# Fitting a Nanobody to the RelE Toxin

How can one small protein satisfy a surface that is both charged and greasy? On the bacterial addiction module toxin RelE, the site in question sets helical lysines among aromatic and aliphatic side chains, with a strand alongside. A nanobody must accommodate the charges while covering the hydrocarbon.

Target sequence: MITYDLTTHADRQLRKLPIDLQRRIIKKIKFYIATDNPLYFADSIKGEAGKIYRFRIGNWRVICDWIDKNGGHIQILNIKPRPHAY

Starting nanobody: EVQLVESGGGLVQAGGFLRLSCELRGSTVSSYYTAWFRQAPGKEREFVAGMDSDGDSVEFVKGRFTISRDNAKSTVYLQMSSLKPEDTAIYFCARITGTPSSYPGKVGFYWGRGTQVTVSS

Predicted starting complex, target first:
């Protein structure tokens, strides 16, 4: 079973968003986990040994670690607007 | 008392078509994530297709399987085309156990009993 959480920093970033956007981001992350293959929806960042990933949810980017323990774990590190979002 | 009842399975020739149905009893389809999984003999259960509460879908069997739903009938469908012998499996309907937007939480499912699909060469 894949689990997820947010760092304190990412949780603070999420809580600053309008509530509808907070819900949309959480709904999409939970949907990706529900497919039992959430990284299918992510890009790999920097080519590190596969531990930093980015999901695209609307005009927002959700940056995560992947921890390959106990069936997998996604830790959300940052929630950022896309670079060209106004 | 959420119950998921699959139907529409059977024996079909390679290249054929089949539509699976899953009626959700005691639940709506529009408020939850729903999905189809399959399990072939000796293999782990695998995700096939899913639909989120907003009606956005994903299909891992690209170009051949399509998920859809009928909110009024509380039913989820899997349209299967160009069937191959490797699609032979028990197909399970599933609904997420919790509210899609709730945080934090685990992702779990209510499961149907499954329907057998057998594709002959």
């Amino acid at each position: 079973m894949i689990t997820y959480d947010l760092t304190t920093h990412a949780d603070r970033q999420l809580r600053k968003l309008p509530i509808d956007l907070q819900r949309r981001i959480i709904k999409k992350i939970k949907f990706y986990i529900a497919t039992d293959n959430p990284l299918y929806f992510a890009d790999s960042i920097k080519g590190e040994a596969g531990k930093i990933y980015r999901f695209r949810i609307g005009n927002w980017r959700v940056i995560c670690d992947w921890i390959d323990k106990n069936g997998g774990h996604i830790q959300i590190l940052n929630i950022k607007p896309r670079p060209h979002a106004y | 008392e959420v119950q998921l009842v699959e139907s529409g399975g059977g024996l079909v020739q390679a290249g054929g078509f089949l539509r699976l149905s899953c009626e959700l009893r005691g639940s709506t389809v529009s408020s939850y994530y729903t999905a189809w999984f399959r399990q072939a003999p000796g293999k782990e259960r695998e995700f096939v297709a899913g639909m989120d509460s907003d009606g956005d879908s994903v299909e891992f069997v690209k170009g051949r399987f399509t998920i859809s739903r009928d909110n009024a009938k509380s039913t989820v469908y899997l349209q299967m085309s160009s069937l191959k012998p490797e699609d032979t499996a028990i197909y399970f309907c599933a609904r997420i156990t919790g509210t899609p937007s709730s945080y934090p939480g685990k992702v779990g499912f209510y499961w149907g009993r499954g329907t057998q699909v057998t594709v002959s060469s």

All structures and binding effects here are computed, and none is measured. Numbering runs sequentially along each chain, without an antibody scheme. Each candidate makes swaps in the nanobody and is compared with the baseline, the best design so far.

## 1. I96E

Problem: What does I96E, an acid replacing a hydrocarbon in CDR3, do?

Solution: The candidate ranks lower. I96 has no steady contact with the target, yet the variant cannot be placed with confidence. The contacts leave this unexplained.

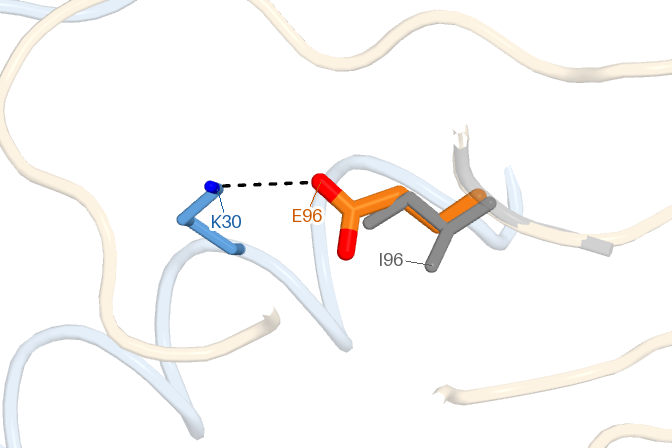
The I96E swap near target K30, with the old side chain gray, the new one orange and target residues blue. These views use one predicted model apiece and draw its polar contacts as dashes; only those that persist from model to model count as bonds in the text.

## 2. G50V, D54W, K106W

Problem: Is there room for G50V and D54W in CDR2, plus K106W in CDR3?

Solution: Predicted binding diminishes sharply, and no reliable pose emerges. In the baseline, G50 grazes target F31, D54 forms a salt bridge with target K27, and K106 rests against target M1. Lost charge pairing or added bulk could be responsible.

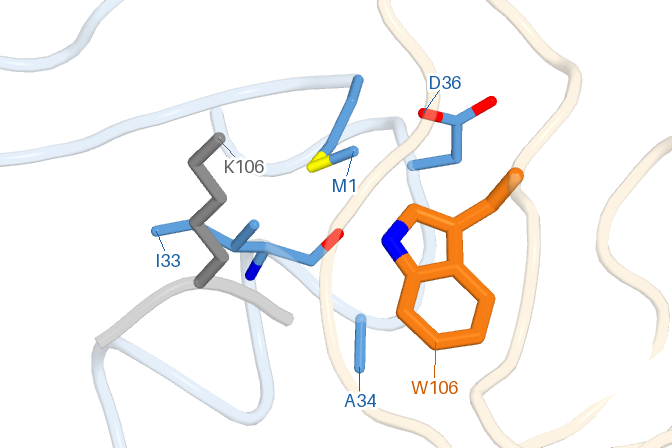
K106W laid onto the baseline pose, with target M1, I33, A34 and D36.

## 3. D52I, V107D

Problem: What if CDR2 loses an acid through D52I while CDR3 gains one through V107D?

Solution: This ranks far lower, with an uncertain pose. D52 normally pairs with target K28 and lies against F31, while V107 nestles against target K30, I33 and A34. Isoleucine cannot form a salt bridge, and aspartate is costly to bury, so either swap may hurt.

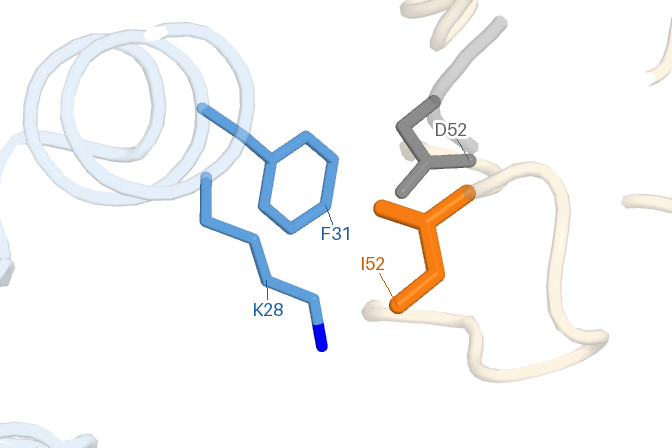
D52I beside target K28 and F31.

## 4. V58W, S101W, Y103V

Problem: How does the design take V58W in CDR2 with S101W and Y103V in CDR3?

Solution: It falls far down the ranking and has no dependable pose. Baseline V58 contacts target F31 and F41, and S101 contacts target R23 and K27. Y103 covers target Y4, L6 and I26 and hydrogen-bonds to D11. Valine lacks that reach and the tryptophans may crowd their neighbors, but the effects are inseparable.

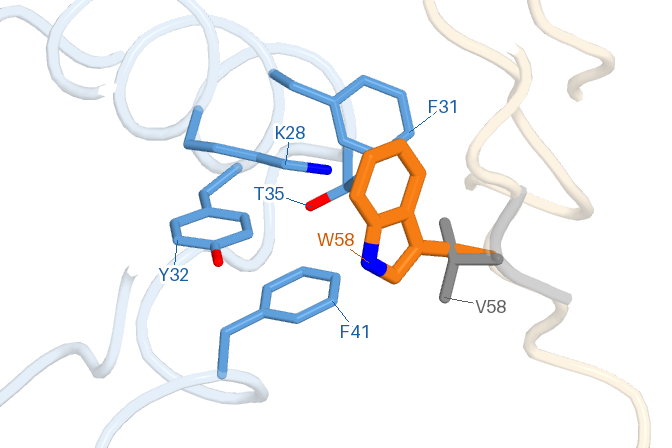
V58W laid onto the baseline pose, with target K28, F31, Y32, T35 and F41.

## 5. D52Y, S53G, G105F

Problem: What follows from D52Y and S53G in CDR2, together with G105F in CDR3?

Solution: The set is predicted to diminish binding greatly, leaving the pose unresolved. Tyrosine removes the charge that D52 offers target K28. S53 only brushes target K27, and G105 target Y4, although a ring in place of glycine could also distort the loop.

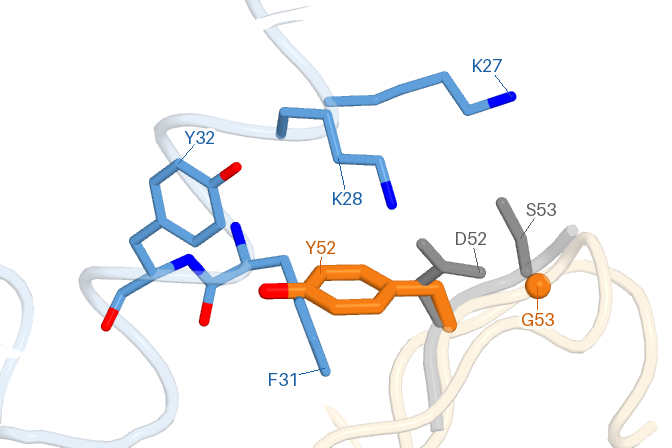
D52Y and S53G laid onto the baseline pose, with target K27, K28, F31 and Y32.

## 6. V107W

Problem: What happens with V107W alone, a larger hydrophobe in CDR3?

Solution: The candidate ranks much lower and cannot be confidently positioned. Valine sits against target K30, I33 and A34, on the helix. Tryptophan is also hydrophobic, so size or shape is the likely obstacle.

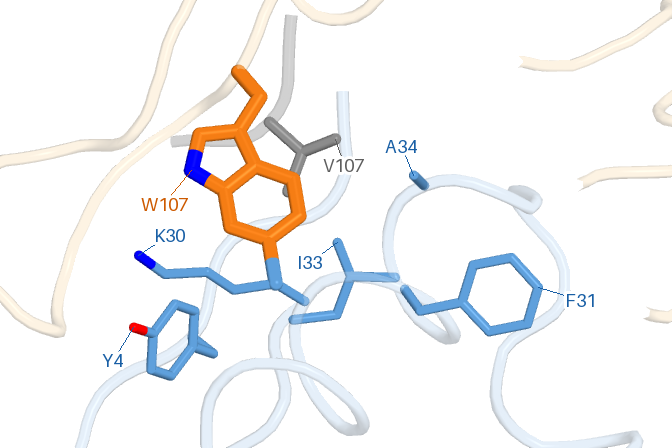
V107W among target Y4, K30, F31, I33 and A34.

## 7. Y33I, V58A

Problem: What comes of trimming side chains with Y33I in CDR1 and V58A in CDR2?

Solution: The pair is predicted to boost binding and becomes the baseline. Binder I33 keeps tyrosine's packing against target K30 and F31 but gives up K27, including a hydrogen bond to its backbone. A58 still reaches target F31 and F41. Binder P100 now meets target K27, while framework K62 loses its hydrogen bond to target Y40. Smaller side chains may seat better around F31, though neither swap is tested alone.

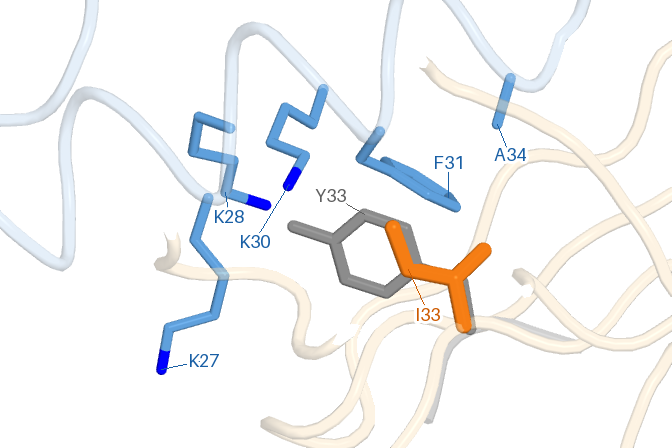
Y33I with target K27, K28, K30, F31 and A34.

## 8. S102K

Problem: How does a positive charge in CDR3, S102K, fare?

Solution: It ranks lower. Serine hydrogen-bonds to target K30 through backbone and side chain, whereas lysine ends up near target R15, where repulsion is plausible. Binder G105 gains a backbone bond to target Y4, but P100 leaves target K27 and Y103 leaves target I26.

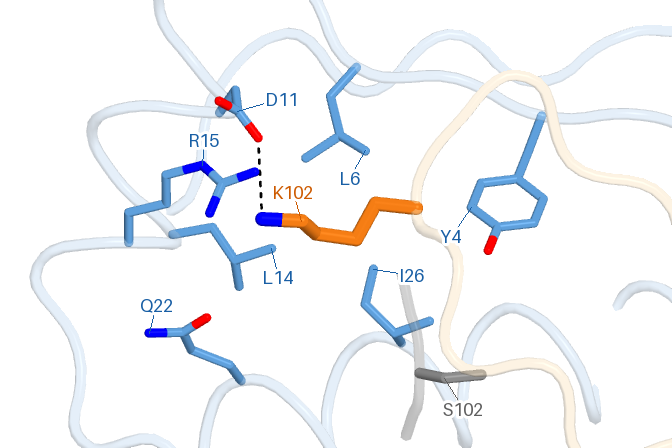
S102K, with the old binder laid onto the new pose, near target Y4, L6, D11, L14 and R15.

## 9. I33L, S102N, V107A

Problem: Do the modest swaps I33L in CDR1, and S102N and V107A in CDR3, matter?

Solution: Together they greatly diminish predicted binding. Binder L33 keeps target F31 but trades K30 for K27. N102 bonds through its backbone to target Y4 instead of K30, and A107 scarcely reaches target K30 and A34. A looser hold around K30 may outweigh a new salt bridge from D54 to target R24.

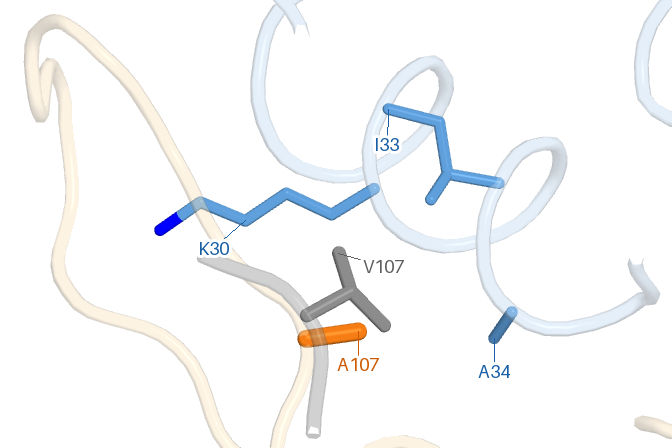
V107A with target K30, I33 and A34.

## 10. D52S, S101D, F109L

Problem: What is the effect of D52S in CDR2 with S101D and F109L in CDR3?

Solution: The ranking drops. S52 loses the salt bridge to target K28 and most contact with F31. D101 leaves target R23 and only skims R15, while L109 shifts from target A34 to M1. The relocated acid finds no replacement salt bridge, which may contribute.

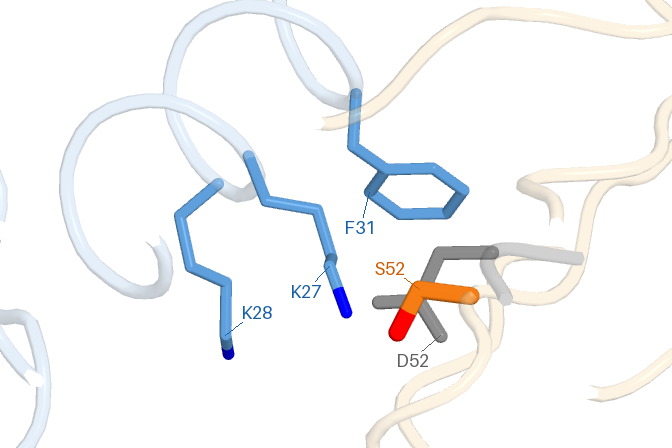
D52S with target K27, K28 and F31.

## 11. G50K, D56T, F109H

Problem: Where do G50K and D56T in CDR2, with F109H in CDR3, leave the design?

Solution: It ranks far lower, without a trustworthy pose. Baseline G50 lies just off target F31, D56 pairs with target K28, and F109 contacts target A34. Adding a lysine and removing an acid probably suits this basic helix poorly, though histidine may share the blame.

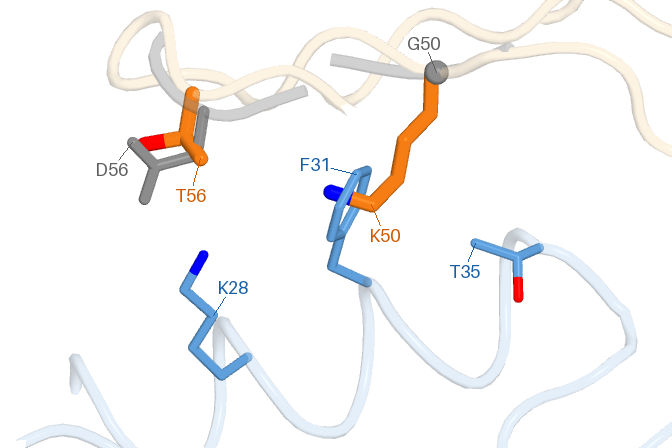
G50K and D56T laid onto the baseline pose, with target K28, F31 and T35.

## 12. S57F, A58F, P100E

Problem: What do the CDR2 rings of S57F and A58F bring, alongside P100E in CDR3?

Solution: Predicted binding diminishes. F57, like serine, hardly meets target F31, and E100, like proline, lies against target K27, forming no salt bridge. F58 adds target Y40 to F31 and F41, but framework F60 loses target T35 and F41, and D52 loses F31. The larger ring may displace its neighbors.

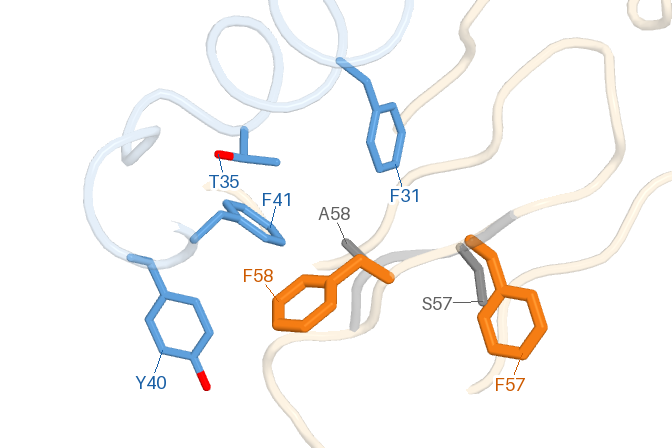
A58F and S57F with target F31, T35, Y40 and F41.

## 13. S57G, P104V

Problem: How does the design respond to S57G in CDR2 and P104V in CDR3?

Solution: This candidate ranks below the baseline. Position 57 stays marginal to target F31. Where proline skims target Y4, valine contacts D5, and G105 gains a backbone bond to Y4. However, binder P100, S101 and S102 lose contacts with target K27, R23 and K30, respectively. Removing a rigid proline may reshape the loop.

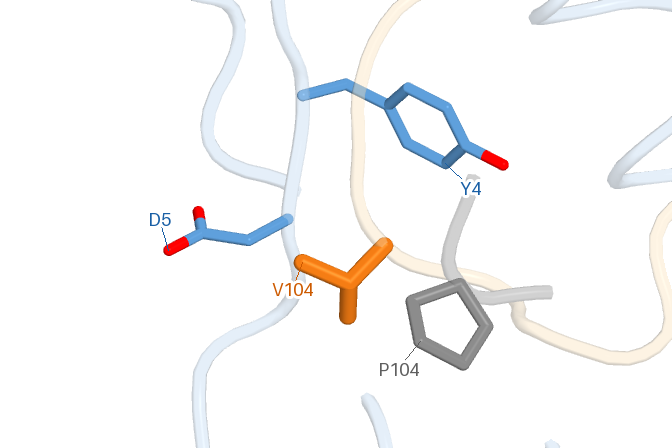
P104V with target Y4 and D5.

## 14. P100S, S102A

Problem: What results from P100S and S102A, both in CDR3?

Solution: They are predicted to diminish binding. S100 gives up proline's packing on target K27, and A102 loses serine's bonds to target K30. Although binder P104 and G105 engage the target strand, Y103 leaves target L6 and I26, suggesting a less snug loop.

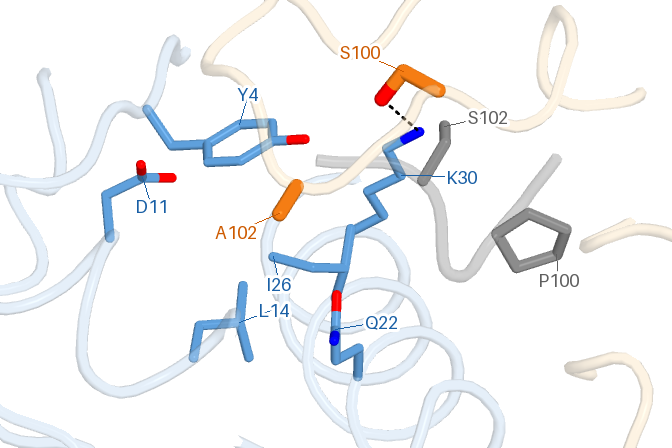
S102A and P100S, with the old binder laid onto the new pose, near target Y4, D11, L14, I26 and K30.

## 15. G108S

Problem: Does a change as small as G108S in CDR3 register?

Solution: It ranks higher and is carried forward. Glycine brushes target M1, and serine has no steady target contact, so the contacts offer no explanation. Serine might restrain the loop's backbone.

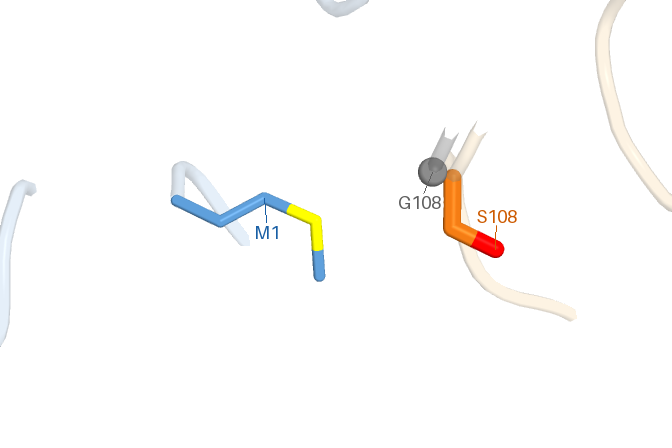
G108S near target M1.

## 16. G98D, S102D

Problem: What do the CDR3 acids of G98D and S102D achieve?

Solution: The candidate ranks lower. D98 meets target K27, which glycine does not, and D102 replaces serine's hydrogen bonds to target K30 with a salt bridge. Meanwhile binder P100 moves from target K27 to R23, and G105 loses a backbone bond to target Y4 that the current baseline has. The rearrangement may cost more than the charge pair returns.

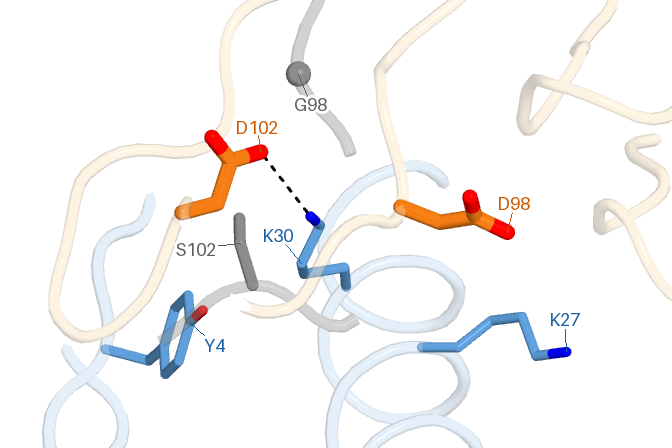
S102D and G98D, with the old binder laid onto the new pose, near target Y4, K27 and K30.

## 17. S57T, I96E, S102D

Problem: What happens when S57T in CDR2 joins I96E and S102D in CDR3?

Solution: The combination is predicted to boost binding and becomes the baseline. T57 still only grazes target F31, E96 newly brushes target K30, and D102 loses serine's bonds without gaining a steady partner. Binder I33 gains target A34, Y103 trades target I26 for D5, and P104 gains target T3, while P100 and S101 release the helix. CDR3 seems to shift toward the strand. I96E and S102D each appear in an earlier, lower-ranked candidate, so context evidently matters, and no single swap earns the credit.

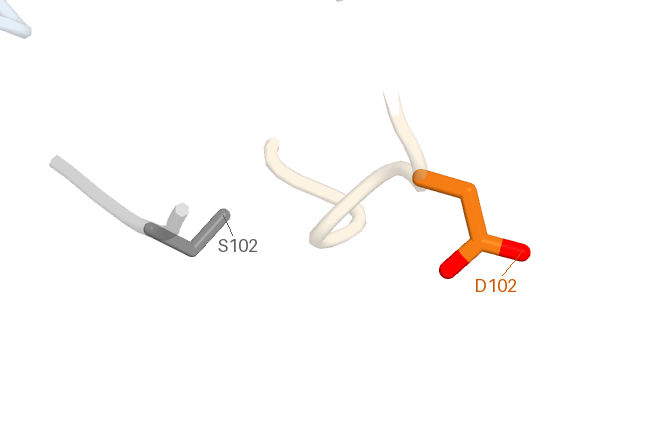
S102D, with the old binder laid onto the new pose and no target residue close enough to draw.

## What RelE asks of a binder

Candidate 17 is the overall best, carrying Y33I, S57T, V58A, I96E, S102D and G108S. It ranks far above the start, with a confidently predicted interface.

Final nanobody: EVQLVESGGGLVQAGGFLRLSCELRGSTVSSYITAWFRQAPGKEREFVAGMDSDGDTAEFVKGRFTISRDNAKSTVYLQMSSLKPEDTAIYFCARETGTPSDYPGKVSFYWGRGTQVTVSS

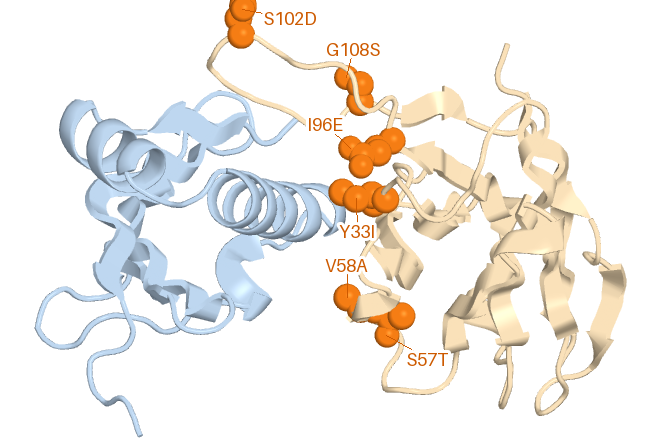
The final complex, with the target pale blue, the binder pale orange and changed side chains as orange spheres.

The predictions favor acids at binder positions 52, 54 and 56, facing target K27 and K28, with S53 hydrogen-bonding to K27. Every candidate that removes one of these acids ranks lower, though always with other swaps present.

They also favor compact hydrophobes on the helix: binder I33 against target K30, F31 and A34, A58 against F31 and F41, and V107 against K30 and A34. Framework F47 and F60 supply rings near target T35, with F60 extending to N37, Y40 and F41.

Along the target strand, binder Y103 covers Y4, D5 and L6, P104 meets T3, G105 pairs its backbone with Y4, and K106 rests on M1.

The clearest things to avoid, as modelled, are tryptophan at binder position 107 and lysine at 102, with combined swaps also cautioning against rings at 58. A new contact alone is no assurance of a higher rank, because its neighbors may lose theirs.